The surface we are looking at is a patch where a helix lies alongside β-strands, mixing charged side chains with an aromatic ring and exposed backbone. It belongs to our target, the NIF system FeS cluster assembly NifU C-terminal domain-containing protein from a Cryomorphaceae bacterium, and the binder covering it is an antibody Fv. Every structure and every change in binding here is predicted, not measured.

The target: MLVNSLHERIEKALDEVRPFLANDGGDVSFERIDGDTVEVKFHGSCVGCNVSDFTLKGGIETTVLKYAPEIKRVIAVKA

The starting antibody: VH: QVQLQQSGTELVMPGASVKMSCKASGYTFTSYYMHWVKQRPGQGLEWIGSIRPYTLLTSHNEKFKGKATLTVDESSSTAYMQLSSLTSEDSAVYFCSRGISKRSPFDYWGQGTSVTVSS VL: DIVLTQSPAILSVSPGERVSFSCRASQNVDDHLHWYQQRTNESPRLIIKYAKVLQSGIPSRFSGSGSGTDFTLSINSVESEDIADYYCQQTYGDPLTFGGGTKLELK

Here is the predicted structure of the unmutated complex.
Amino acid sequence: MLVNSLHERIEKALDEVRPFLANDGGDVSFERIDGDTVEVKFHGSCVGCNVSDFTLKGGIETTVLKYAPEIKRVIAVKA
Amino acid sequence: QVQLQQSGTELVMPGASVKMSCKASGYTFTSYYMHWVKQRPGQGLEWIGSIRPYTLLTSHNEKFKGKATLTVDESSSTAYMQLSSLTSEDSAVYFCSRGISKRSPFDYWGQGTSVTVSS
Amino acid sequence: DIVLTQSPAILSVSPGERVSFSCRASQNVDDHLHWYQQRTNESPRLIIKYAKVLQSGIPSRFSGSGSGTDFTLSINSVESEDIADYYCQQTYGDPLTFGGGTKLELK
Repeated sequence: MLVNSLHERIEKALDEVRPFLANDGGDVSFERIDGDTVEVKFHGSCVGCNVSDFTLKGGIETTVLKYAPEIKRVIAVKA
Repeated sequence: QVQLQQSGTELVMPGASVKMSCKASGYTFTSYYMHWVKQRPGQGLEWIGSIRPYTLLTSHNEKFKGKATLTVDESSSTAYMQLSSLTSEDSAVYFCSRGISKRSPFDYWGQGTSVTVSS
Repeated sequence: DIVLTQSPAILSVSPGERVSFSCRASQNVDDHLHWYQQRTNESPRLIIKYAKVLQSGIPSRFSGSGSGTDFTLSINSVESEDIADYYCQQTYGDPLTFGGGTKLELK
């Protein structure tokens, strides 16, 4: 898979969750791909910063794996 | 505080090129796309293109392919746009703005750079 | 290109009145429709994102609604500082496009 294609599919997945994050004053940026792991950064109000590991796995990670099944996990990096 | 500081007014001759800058501060430069927008006097807003500083990937409105070249200097947190082969149609105010993705809203804007192409 | 049609071109209201701005997209943009305010000689300022989410620092008198193709920006009690041009923008499809704008003025 081309690097641009994978990056574009990850961004599409993040765009699906962004309106939901925005309702709570938060946002998410793509940072990098490290092997089969996607690194993201959370931004905005502390409501977005309080996203649990369960929420990450249940929402963002599930959506990313839908568009990019070669990815194994999504992790948050500190701002 | 997030701030986008744009370079000053440009008075240029037809056929020349101009390169303007947008210096970012108050946030992680590589986490956000930089967008460029044109506004002619008394006219609305027109998206020119976008660049992601981390990957250097660009996206352009087809109308501006060949006209506008987008670059960044990550070390100075500065985005640049060069306009080539200037005509009177290029006389406008040009804004930079950021968005967390290409498909996100433009949440902070620079003050604008006025370009006037003499006749 | 996705065309955004804003109406009316000019809204004239008295202070304290409720005002609504219309933006219609030529095709579905889901909720990727955003609203900007531009005062004279200033840069645009994001006020509503994703059709209905108020941007941080924007007064609660502003609200947004709609999805798909029909969108509305409302100010429930207009103040003099709200005098500006208002633009909608879609970020659903390429190229990104803006509406033609609606000018808000006081009577």

Numbering runs sequentially along each chain and follows no antibody scheme. At the outset, heavy-chain S31 hydrogen-bonds to target E31, and heavy-chain R52 meets target E11 and F30. Heavy-chain I100 lies against target R18, D27, S29 and H43, while its neighbour S101 hydrogen-bonds to target D15 and R18. The light chain rests on target R18, P19, A22 and N23. We compare each step with the best design so far, the parent sequence.

## Step 1: heavy-chain 32 and 54

The predicted outcome of heavy-chain Y32->R in CDR-H1 with Y54->A in CDR-H2 is a loss of binding. Y32 only grazes target H43 beforehand, and Y54 has no stable partner. The variant cannot be placed reliably on the target, so we cannot tell which mutation is responsible. We keep the starting design.

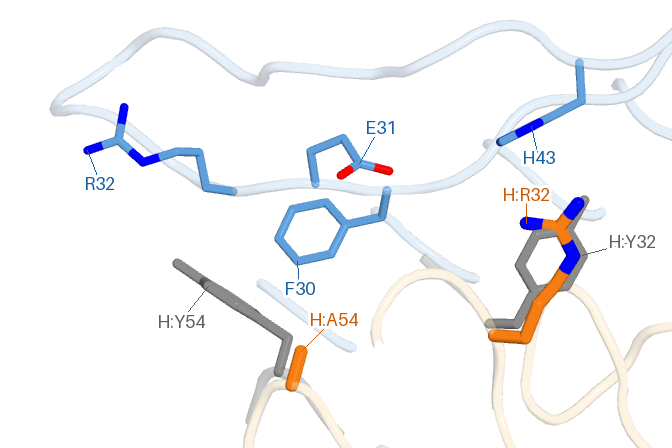
Heavy-chain Y32->R and Y54->A, with old side chains in gray, new ones in orange, and target F30, E31, R32 and H43 in blue. The close-ups each come from a single predicted structure, whose polar contacts are dashed; the text counts only contacts that most of the models share.

## Step 2: heavy-chain 32

The heavy-chain Y32->D variant's predicted affinity sinks below that of the parent sequence. The light touch on target H43 gives way to an uncertain complex. With both charges tried here, we might infer that the aromatic ring is useful, though its slender contact explains little. The tyrosine stays.

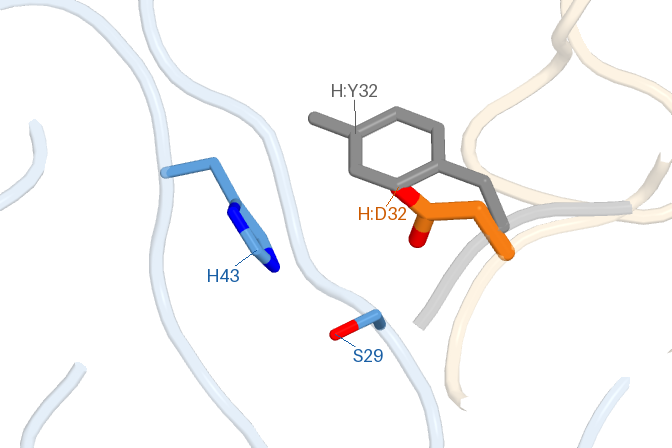
Heavy-chain Y32->D laid onto the parent's pose, beside target S29 and H43.

## Step 3: heavy-chain 104

According to the structural model, heavy-chain S104->K in CDR-H3 decreases binding. The serine just brushes target D15 and R18, and the lysine variant has no dependable placement. A long, positive side chain may be crowded here, or repelled by that arginine. We keep serine.

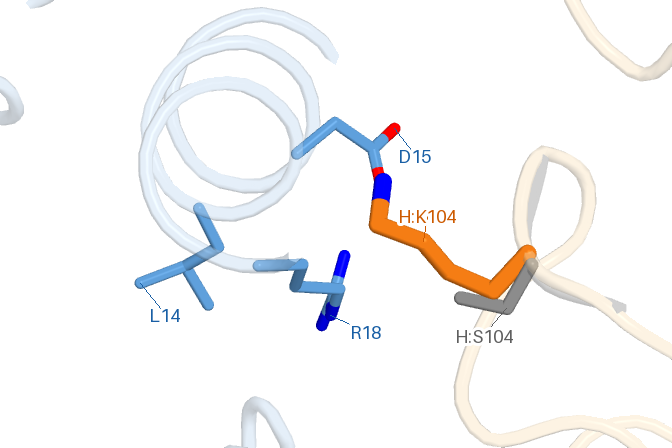
Heavy-chain S104->K laid onto the parent's pose, with target L14, D15 and R18.

## Step 4: heavy-chain 52 and 99

With heavy-chain R52->F and G99->S in place, the target is predicted to be engaged far better than by the parent sequence. In CDR-H2, R52 forms a salt bridge with target E11, and both leans on target F30 and hydrogen-bonds to its backbone. Phenylalanine gives up the polar bonds and settles against target H7 and F30. Position 99, in CDR-H3, makes no lasting contact before or after.

The surroundings shift too. Heavy-chain S31 and Y54 gain hydrogen bonds to the backbone of target F30 and I33, respectively, and heavy-chain Y33 comes to rest on target E11. Meanwhile, heavy-chain I100 loses target H43, heavy-chain S101 its bond to target R18, and light-chain Y50 its contact with target P19.

Plausibly, an aromatic ring suits the target's histidine and phenylalanine and lets nearby loops reach the strand. But the serine could also reshape its loop, so the credit is shared. Both mutations enter the parent sequence.

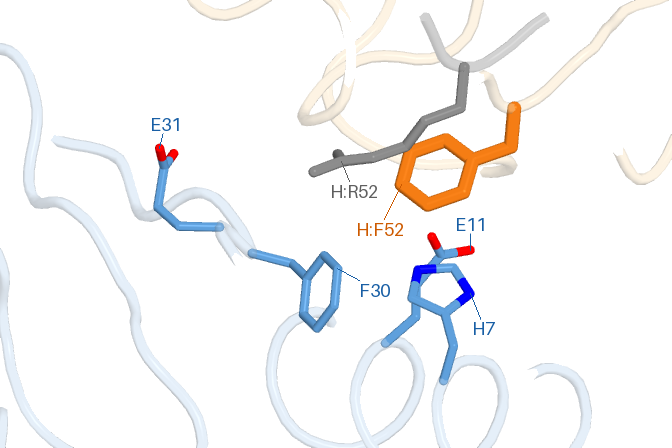
Heavy-chain R52->F among target H7, E11, F30 and E31.

## Step 5: heavy-chain 31

Heavy-chain S31->I, in CDR-H1, is a large predicted loss for binding. Serine hydrogen-bonds to target E31 and the backbone of target F30. Isoleucine has no hydroxyl and brings branched bulk to what seems a close polar fit. No trustworthy complex emerges, and we drop the mutation.

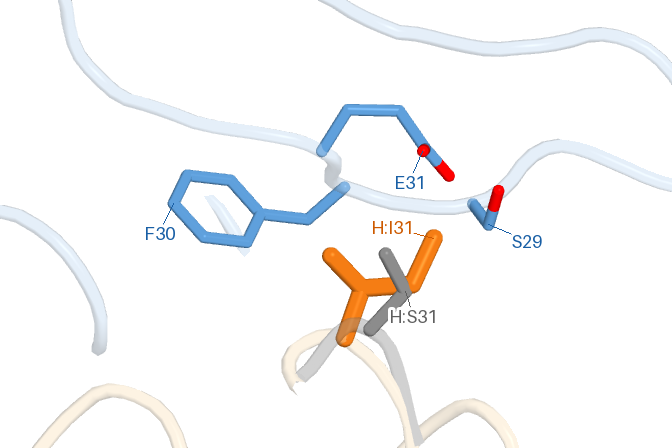
Heavy-chain S31->I laid onto the parent's pose, next to target S29, F30 and E31.

## Step 6: heavy-chain 52 and 55

Engineered into the parent sequence, the heavy-chain F52->R and T55->Y mutations greatly loosen modelled binding. In CDR-H2, F52 sits against target H7 and F30, and T55 against target N4 and H7. The variant's position is unresolved. Losing the ring at 52 could be to blame, as could crowding at 55, and we keep neither change.

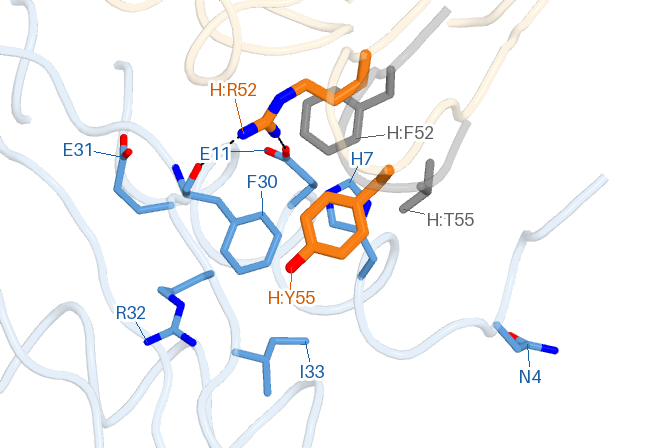
Heavy-chain T55->Y and F52->R, with target residues including N4, H7, E11 and F30.

## Step 7: heavy-chain 52 and 103

The computed outcome of heavy-chain F52->R with R103->K is a large loss of binding. The phenylalanine that meets target H7 and F30 is gone, and the new contacts cannot be read with confidence. R103, in CDR-H3, only skims target D15, and lysine preserves its charge. Suspicion therefore falls on position 52, although it is not isolated. The parent sequence stands.

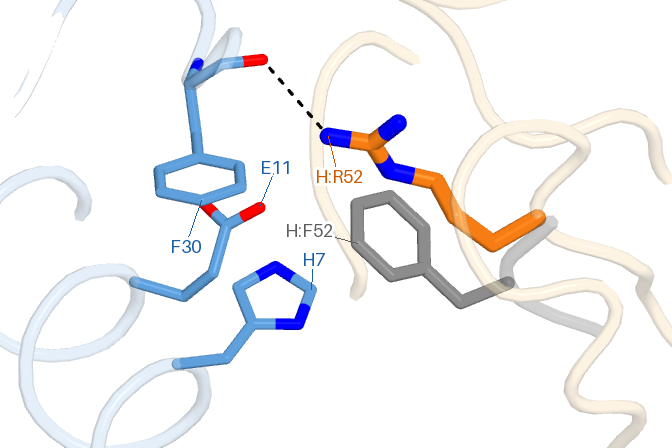
Heavy-chain F52->R beside target H7, E11 and F30.

## Step 8: heavy-chain 31 and light-chain 50

With heavy-chain S31->Q and light-chain Y50->K, the variant's expected affinity sinks far below that of the parent sequence. Glutamine is polar, but may be too long to reproduce serine's bonds to target F30 and E31. In CDR-L2, lysine puts a positive charge where tyrosine lightly touches target R18. Either could hurt, and there is no reliable structure to consult. Both are discarded.

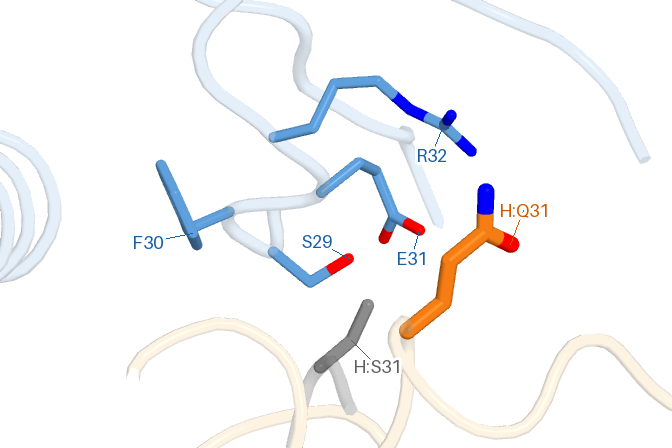
Heavy-chain S31->Q alongside target S29, F30, E31 and R32.

## Step 9: light-chain 30

According to the structural model, light-chain D30->E in CDR-L1 increases binding. The side chain keeps its negative charge and grows by a methylene group. Neither version holds a steady contact with the target, so the contacts do not explain the gain. We carry the glutamate forward in the parent sequence.

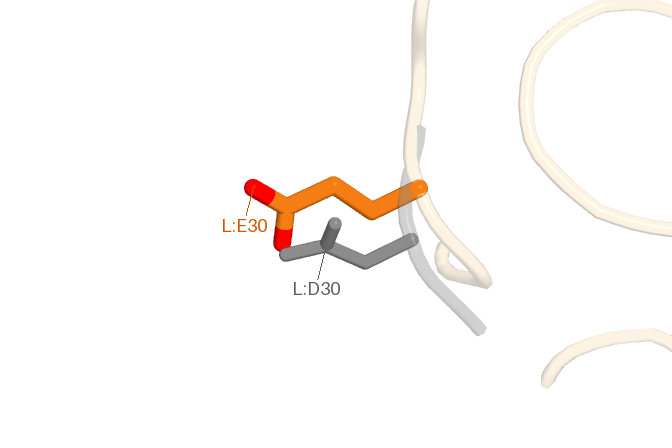
Light-chain D30->E, with no target residue close enough to be drawn.

## Step 10: heavy-chain 57 and light-chain 32

With heavy-chain L57->S and light-chain H32->Y in place, predicted engagement of the target is worse than with the parent sequence. The CDR-H2 leucine rests on target N4, whereas serine scarcely reaches target N4 and E8. In CDR-L1, the new tyrosine grazes target D15, where histidine has no regular partner.

Elsewhere, light-chain Y50 gains contact with target A22, but heavy-chain Y32 loses a hydrogen bond that the parent now makes to target H43. Perhaps the new contacts cannot repay that bond and the leucine's packing. Neither mutation is kept.

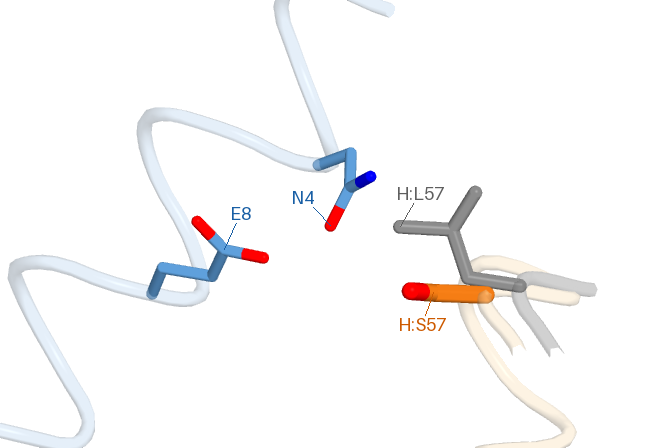
Heavy-chain L57->S near target N4 and E8.

## Step 11: heavy-chain 57

Heavy-chain L57->Y is a large loss for computed binding. Leucine's fit against target N4 is replaced by a complex too uncertain to interpret. A long, rigid ring may not fit beside this end of the helix, so size alone seems no substitute for shape. Leucine stays.

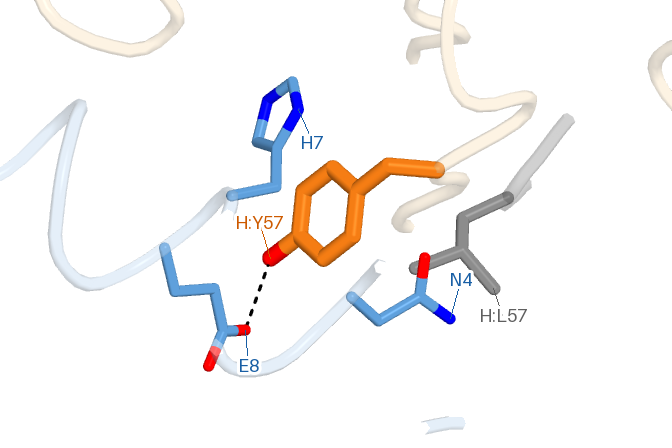
Heavy-chain L57->Y with target N4, H7 and E8.

## Step 12: heavy-chain 54

Engineered into the parent sequence, the heavy-chain Y54->L mutation is predicted to loosen binding sharply. This tyrosine lies against target F30 and R32 and hydrogen-bonds to the backbone of target I33. The leucine variant finds no convincing placement, presumably because it offers neither the flat ring nor the hydroxyl. We retain tyrosine.

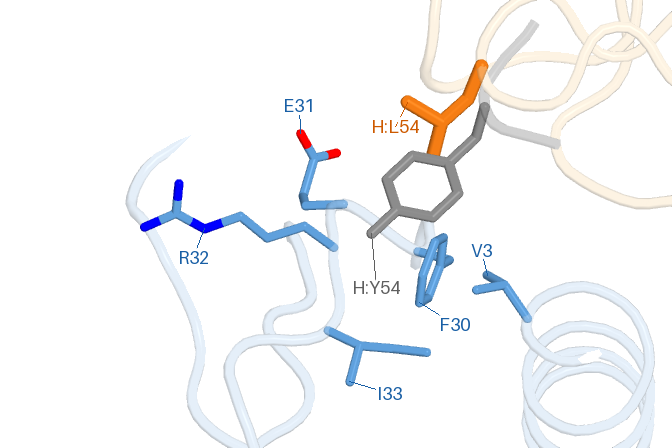
Heavy-chain Y54->L among target V3, F30, E31, R32 and I33.

## Step 13: light-chain 30

The predicted outcome of light-chain E30->Q is no real change in binding. Neither residue has a lasting contact with the target. Since glutamine keeps the length and removes the charge, the charge appears dispensable here. The parent sequence keeps its glutamate.

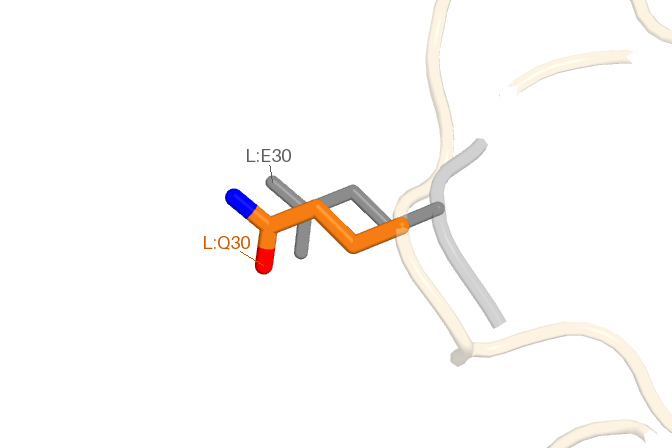
Light-chain E30->Q, with no target residue near enough to show.

## Step 14: heavy-chain 31

The heavy-chain S31->N variant's modelled affinity falls far below that of the parent sequence. Serine's bonds to target E31 and the F30 backbone are at stake again, and the variant has no well-defined bound position. Asparagine can hydrogen-bond and is only modestly larger, which suggests that this spot is strict about geometry. We keep serine.

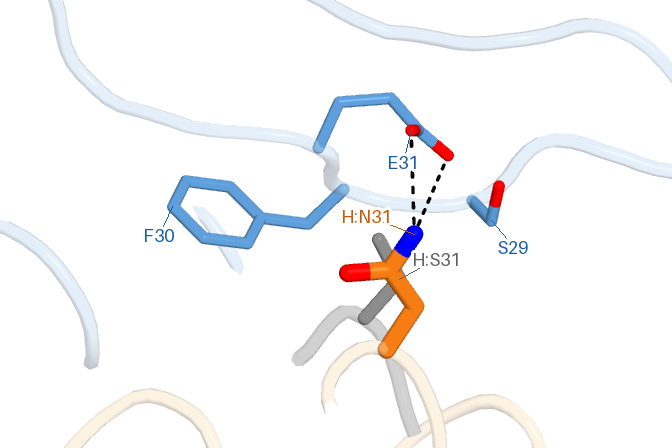
Heavy-chain S31->N beside target S29, F30 and E31.

## Step 15: heavy-chain 52 and 54

According to the structural model, heavy-chain F52->W with Y54->M greatly decreases binding. The parent's rings both meet target F30, but the replacements cannot be located with confidence. Tryptophan may be too large beside target H7, and methionine has no hydroxyl to offer the backbone of target I33. We cannot separate the effects, and both mutations are dropped.

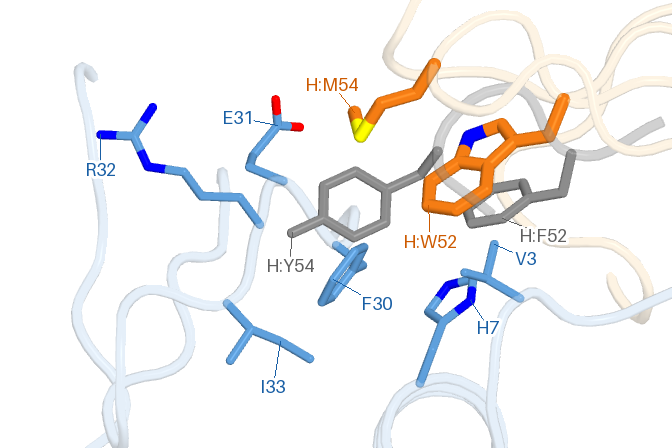
Heavy-chain Y54->M and F52->W, with target residues including H7, F30, R32 and I33.

## Step 16: heavy-chain 54 and 57

With heavy-chain Y54->L and L57->K in place, the target is expected to be engaged far worse than by the parent sequence. The residues that meet target F30, R32, I33 and N4 are replaced, and no credible arrangement results. Y54->L already fares badly alone, so we learn little about the lysine. The parent sequence is unchanged.

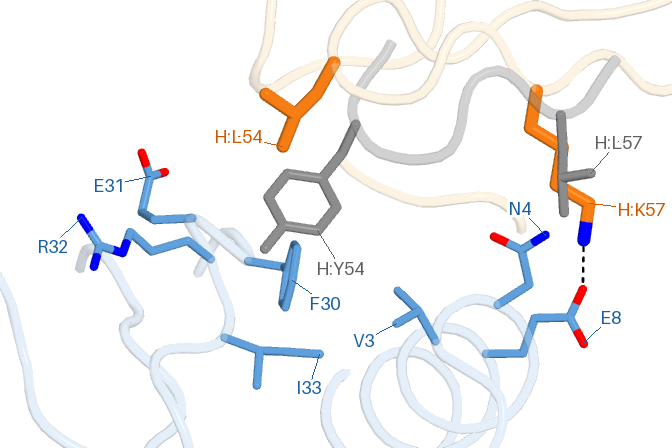
Heavy-chain Y54->L and L57->K, with target residues including N4, E8, F30 and I33.

## Step 17: heavy-chain 55

Heavy-chain T55->D is a large predicted loss for binding. Threonine nestles against target N4 and H7, and aspartate trades that packing for a hydrogen bond to H7. Light-chain Y50 picks up target P19 and A22, while heavy-chain Y32 loses its bond to target H43. The new bond may not cover the cost of lost packing and of drawing a charge away from water. Threonine stays.

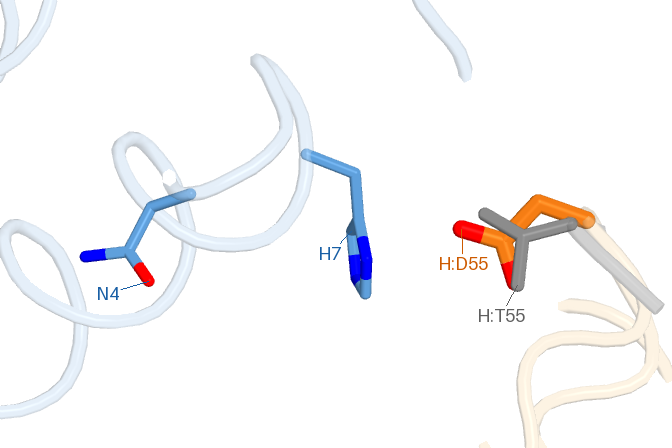
Heavy-chain T55->D next to target N4 and H7.

## What this target asks of a binder

The best design is the one from step 9, carrying heavy-chain R52->F and G99->S and light-chain D30->E. It is predicted to bind far better than the start, with moderate confidence in its modelled interface.

The final sequence: VH: QVQLQQSGTELVMPGASVKMSCKASGYTFTSYYMHWVKQRPGQGLEWIGSIFPYTLLTSHNEKFKGKATLTVDESSSTAYMQLSSLTSEDSAVYFCSRSISKRSPFDYWGQGTSVTVSS VL: DIVLTQSPAILSVSPGERVSFSCRASQNVEDHLHWYQQRTNESPRLIIKYAKVLQSGIPSRFSGSGSGTDFTLSINSVESEDIADYYCQQTYGDPLTFGGGTKLELK

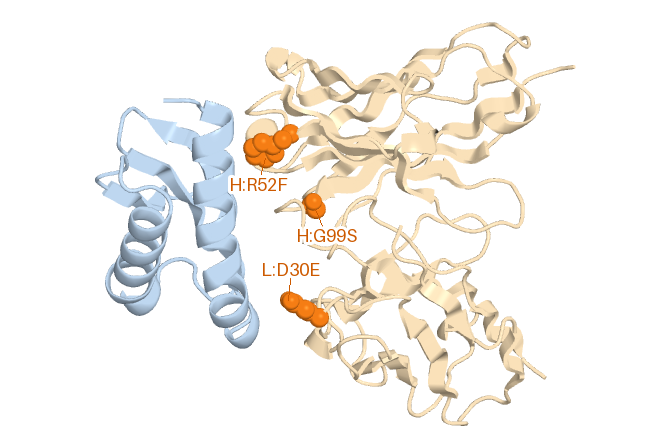
The whole final complex, with the target in pale blue, the binder in pale orange, and side chains that differ from the start as orange spheres.

The predictions favor an interface carried by the heavy chain. In CDR-H1, they favor a small hydroxyl side chain at 31, bonding to target E31 and the F30 backbone, and tyrosine at 32, bonding to target H43. In CDR-H2, they favor phenylalanine at 52 against target H7 and F30, a choice that arrives together with serine at 99. Tyrosine suits 54, where it can both pack and reach the backbone of target I33. Compact, uncharged threonine at 55 and leucine at 57 cover target N4.

Other heavy-chain contacts go untested by mutation: T28 with target E31, I100 with target R18, D27 and S29, S101 with target D15, and Y33, S101 and the K102 backbone with target E11. At light-chain 30, glutamate and glutamine do about equally well without a steady contact.

Finally, the predictions argue against larger residues at heavy-chain 31, charge at 32, leucine at 54, aspartate at 55, tyrosine at 57 and lysine at 104. From paired mutations only, they also discourage arginine at 52. Charged as this surface is, they favor aromatic packing around target F30 and closely fitted hydrogen bonds along the strand.